Minibinder design against a DUF1273 domain-containing protein

The target is a DUF1273 domain-containing protein from Bacillota.

Target sequence: MDIFRVSFIGHRVVYEYRQVEEELDEVIELLHRKYGFIDFNVGRNGEFDELATQAVRRFRREWEEWCELTLVEPYPVANLDIIEKSYDSVIIPTDRKCHYKAAIGERNKWLAENCDMMVVYIKRDYGGAYKCYKYAQELGVPIMNIADNIKNNYEK

Starting binder: DPIVAAADDPAEAFDLLRLLYDRRGGTNPRRLERAYRVLARLAESDDDSFVFRDANGTTYRMTRRRVKRMARLIRAALAAS

All structures here are modeled, and every effect on binding is a prediction rather than a measurement.

T58N, placed in the starting binder, shifts predicted binding unfavorably. T58, on the binder's second strand, rests against target P93, whereas the asparagine variant has no reliable placement. Threonine's branched side chain suits a strand and offers proline some nonpolar surface, both of which asparagine probably gives up. The starting binder remains the current lead.

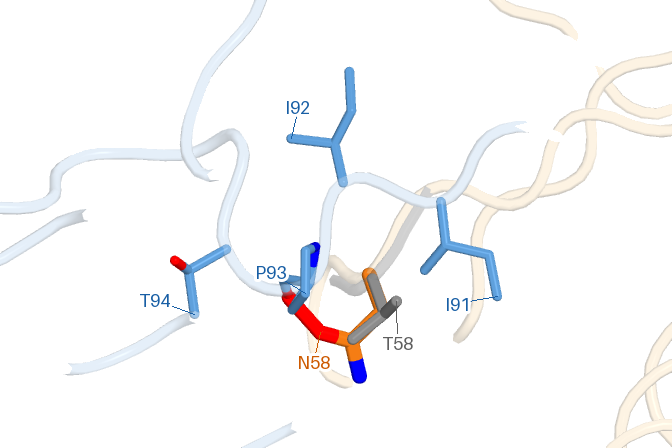
T58N near target I91, I92, P93 and T94, with the old side chain gray, the new one orange and target residues blue. These views use one predicted model apiece and draw its polar contacts as dashes; the discussion ignores those that don't recur across predictions.

The R23L/S49K change seems to do nothing to predicted binding and is not kept. In a binder loop, R23 forms a salt bridge with target D116 and a hydrogen bond to the C115 backbone, while leucine only grazes target D2. On the first strand, lysine replaces the hydrogen bond from S49 to target E84 with a salt bridge. Binder R24 also takes over the pairing with D116, so gains and losses may cancel.

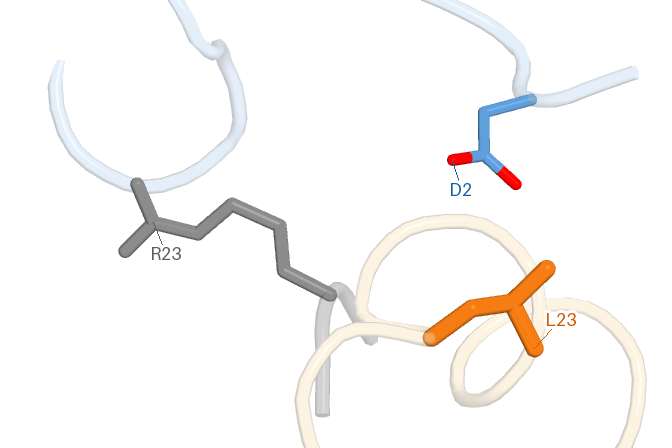
R23L near target D2, with the old binder laid onto the new pose.

Relative to the current lead, T58E gives a poorer predicted binder. Its pose is uncertain, so no new contacts can be read. Like asparagine, glutamate is more polar than threonine and unbranched at the beta carbon, which may make it a worse partner for target P93.

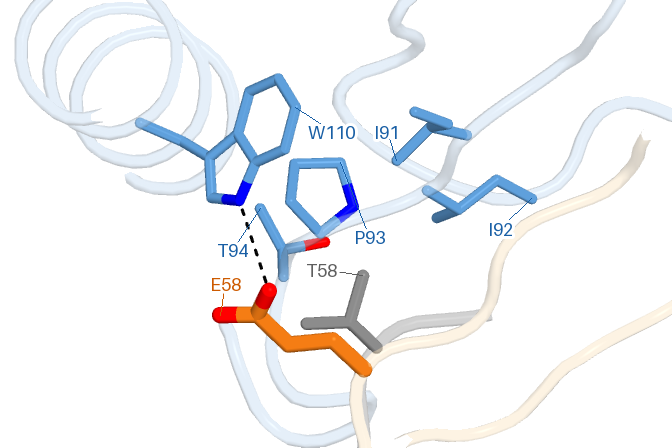
T58E with target I91, I92, P93, T94 and W110.

With R61F/R66M, predicted affinity worsens. R61, on the binder's second strand, lies against target L80 and V90 and forms a salt bridge with E84. R66, on the third helix, pairs with target D39 and E68 and hydrogen-bonds to S89. The variant cannot be placed with confidence. Removing positive charge from these acidic surroundings is a likely cause, though the two replacements cannot be separated.

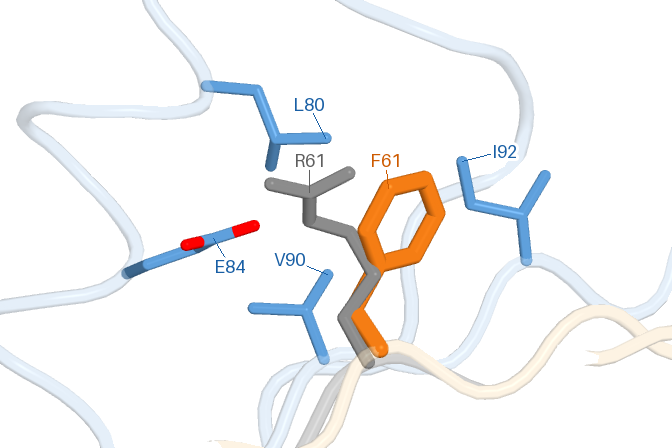
R61F with target L80, E84, V90 and I92.

The computed outcome of S49D is negative for binding. Binder S49 hydrogen-bonds to target E84, and the aspartate variant yields no dependable pose. Repulsion between carboxylates is plausible, and it fits the earlier tolerance of lysine here.

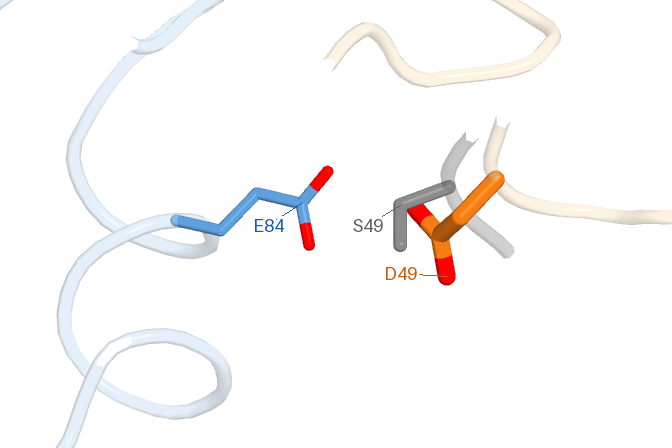
S49D beside target E84.

T59S, placed in the current lead, leaves predicted binding where it was and is not adopted. This second-strand residue of the binder hydrogen-bonds to target I92 backbone to backbone, which serine does equally well. An added contact with target D95 brings no evident benefit.

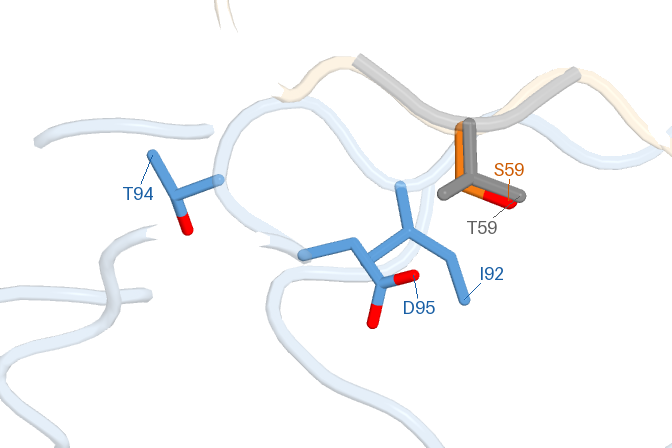
T59S with target I92, T94 and D95.

The R24G change seems to help predicted binding, and this variant becomes the current lead. R24, in the binder loop, has no lasting contact with the target. Glycine only brushes target D2, but nearby binder G26 gains a backbone hydrogen bond to that residue. Glycine's freedom of conformation may let the loop settle against the target's N-terminus.

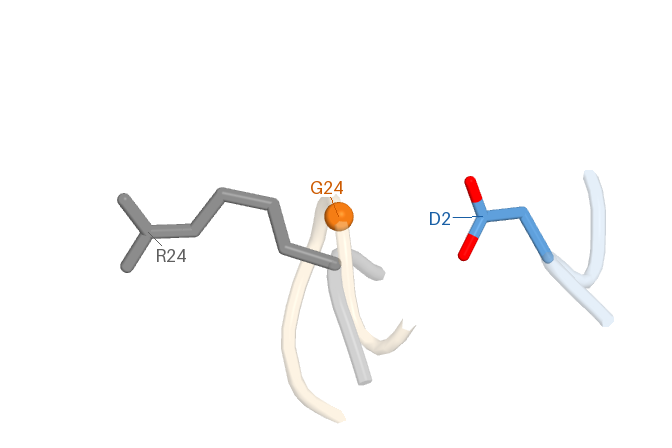
R24G near target D2.

Relative to the current lead, T27L gives an equivalent predicted binder and is set aside. Binder T27 sits against target M1, which leucine scarcely reaches, while binder R61 gains a backbone hydrogen bond to target S89. A larger nonpolar side chain appears to offer nothing at this loop position.

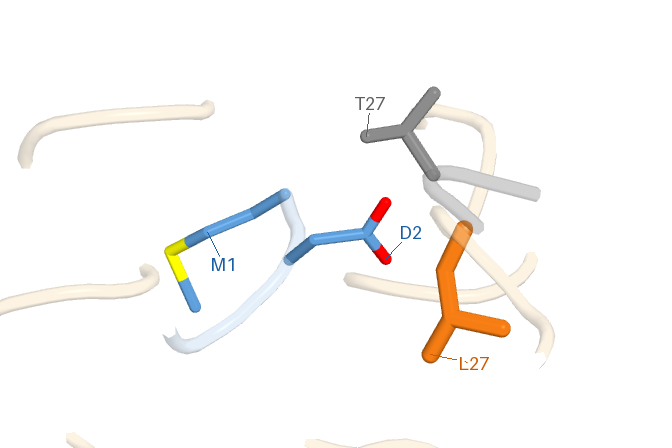
T27L with target M1 and D2.

With Y60M, predicted affinity falls. Y60, on the binder's second strand, packs against target I91, and the methionine variant finds no well-defined position on the target. A flat, rigid ring probably covers this isoleucine better than a flexible chain does.

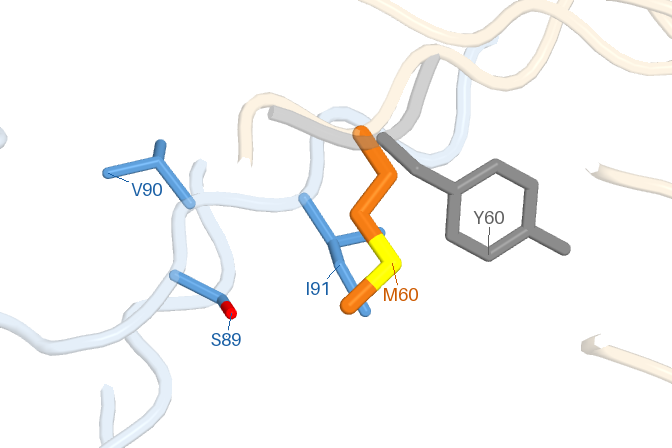
Y60M with target S89, V90 and I91.

The computed outcome of Y21E is unfavorable for binding. Y21, on the binder's first helix, also leans on target I91. The variant's pose is unreliable, but trading an aromatic ring for a charge beside a hydrophobic side chain is likely to be costly.

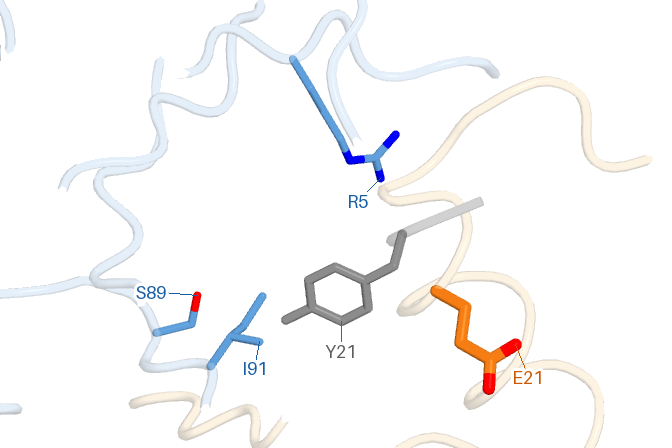
Y21E with target R5, S89 and I91, with the variant laid onto the earlier design's pose.

T63S shifts predicted binding favorably and joins R24G in the current lead. On the binder's second strand, serine keeps threonine's hydrogen bonds to the backbone of target D88 but packs less against that residue. Binder M70 gains contact with target F37. Losing the methyl group may let the binder seat differently, though the contacts do not clearly explain the gain.

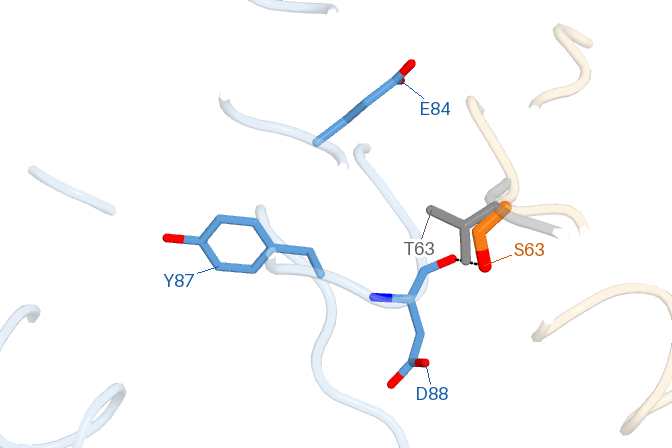
T63S with target E84, Y87 and D88.

The R69Y change seems to hurt predicted binding badly. R69, on the binder's third helix, lies against target F37 and forms salt bridges with E68 and D88. No trustworthy pose emerges with tyrosine. A ring might suit F37, but it cannot supply the charge that these acidic residues appear to need.

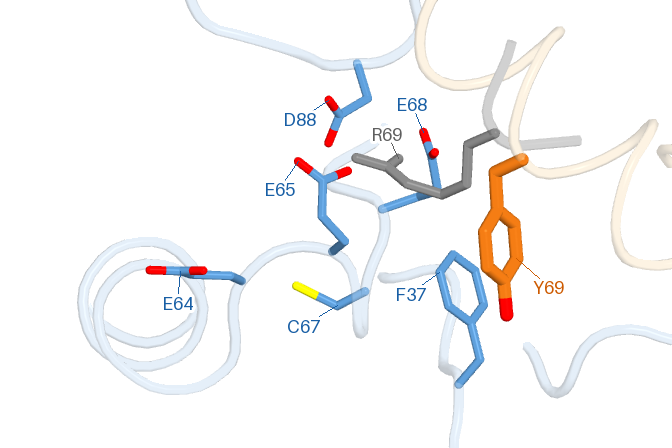
R69Y with target F37, E64, E65, C67, E68 and D88.

Relative to the current lead, R61Q/S63Q gives a weaker predicted binder. Both binder residues keep their backbone pairing, with target V90 and D88 respectively. Q61 reduces the salt bridge with target E84 to a hydrogen bond and loses the packing on L80 and V90. Q63 packs against D88 but loses serine's additional hydrogen bond to its backbone. Either replacement could be responsible.

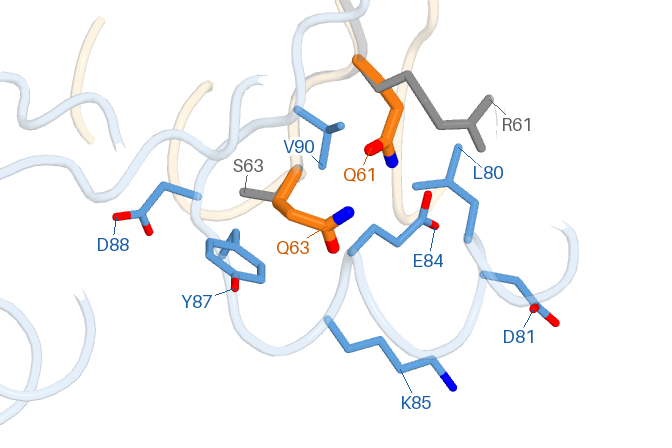
R61Q/S63Q with target L80, D81, E84, K85, Y87, D88 and V90.

With R61E, predicted affinity drops sharply. The binder's backbone still pairs with target V90, but the side chain loses both its packing on L80 and V90 and its salt bridge with E84. Glutamate also puts a negative charge near E84. This single replacement shows that backbone pairing is not enough here, and suggests that arginine's length and charge matter.

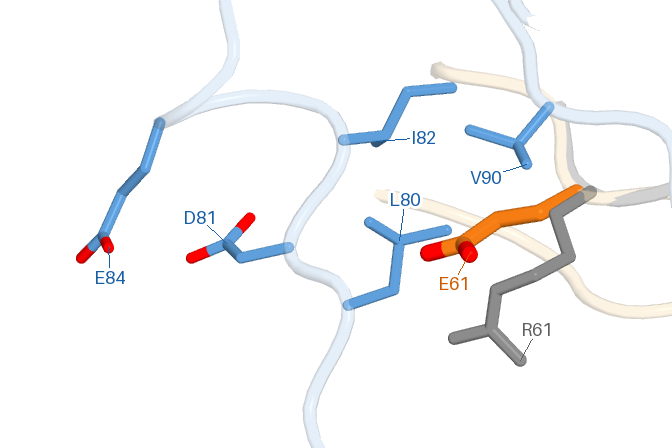
R61E with target L80, D81, I82, E84 and V90.

The computed outcome of Y21L/G25D is strongly negative for binding. Binder L21 loses the contact with target I91 and only skims I3, while D25 loses glycine's light touch on target D2. The backbone hydrogen bonds from binder L20 to target R5 and from binder G26 to target M1 disappear, as does the packing of binder M70 on target F37. Loss of the ring, a less flexible loop, or both may be at fault.

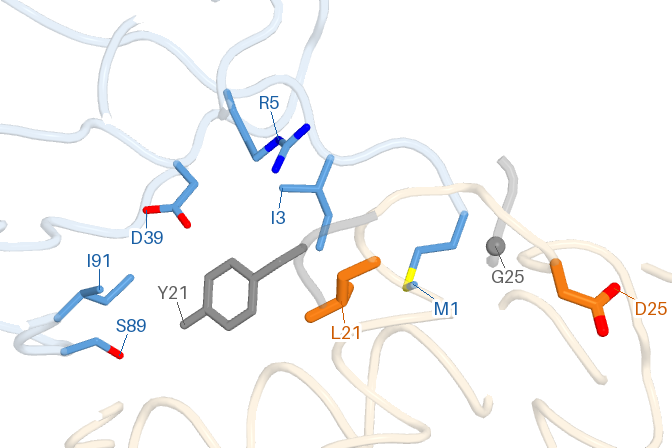
Y21L/G25D with target M1, I3, R5, D39, S89 and I91.

Y21F/L73R shifts predicted binding very favorably and is carried into the current lead. Binder F21 keeps a ring on target I91 and also packs against S89, perhaps fitting more closely without the hydroxyl. On the third helix, R73 preserves leucine's contact with target F37 and adds positive charge to a helix facing acidic residues, although it forms no salt bridge. Binder R23 gains contact with target N114, and binder R69 hydrogen-bonds to the target E64 backbone, while G26 loses its bond to target M1. Neither replacement is tested alone, so the credit belongs to the pair.

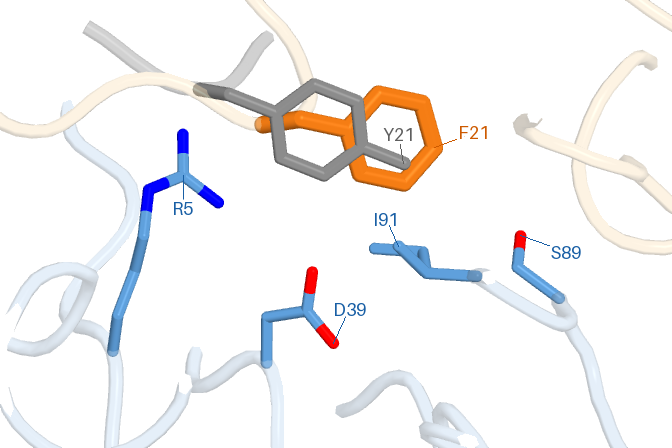
Y21F with target R5, D39, S89 and I91.

The best design overall carries Y21F/R24G/T63S/L73R. It is predicted to bind far better than the starting binder, with a confidently modeled interface.

Final binder: DPIVAAADDPAEAFDLLRLLFDRGGGTNPRRLERAYRVLARLAESDDDSFVFRDANGTTYRMSRRRVKRMARRIRAALAAS

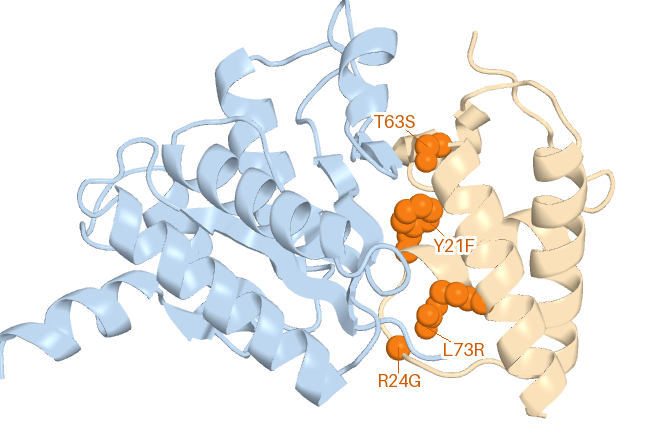
The final complex, with the target pale blue, the binder pale orange and side chains that differ from the start as orange spheres.

The predictions favor a binder whose second strand pairs through positions 59, 61 and 63 with the backbone of target I92, V90 and D88. Along that strand they prefer threonine at 58 against target P93, arginine at 61 reaching target E84, and serine at 63, while 59 accepts threonine or serine. Aromatic rings at binder positions 21 and 60 suit target I91, with phenylalanine at 21 in the best design.

The predictions also favor a positively charged third helix, with binder R66 near target D39, R69 paired with target E64, E68 and D88, and M70 and R73 against target F37. The support is clearest for R69, since R66 and R73 change only alongside other replacements. A glycine-rich binder loop at 24 to 26 appears to suit the target's N-terminus. The modeled outcomes argue against acidic side chains at binder positions 21, 49, 58 and 61, against losing the rings on target I91, and against removing the arginines at 61 and 69.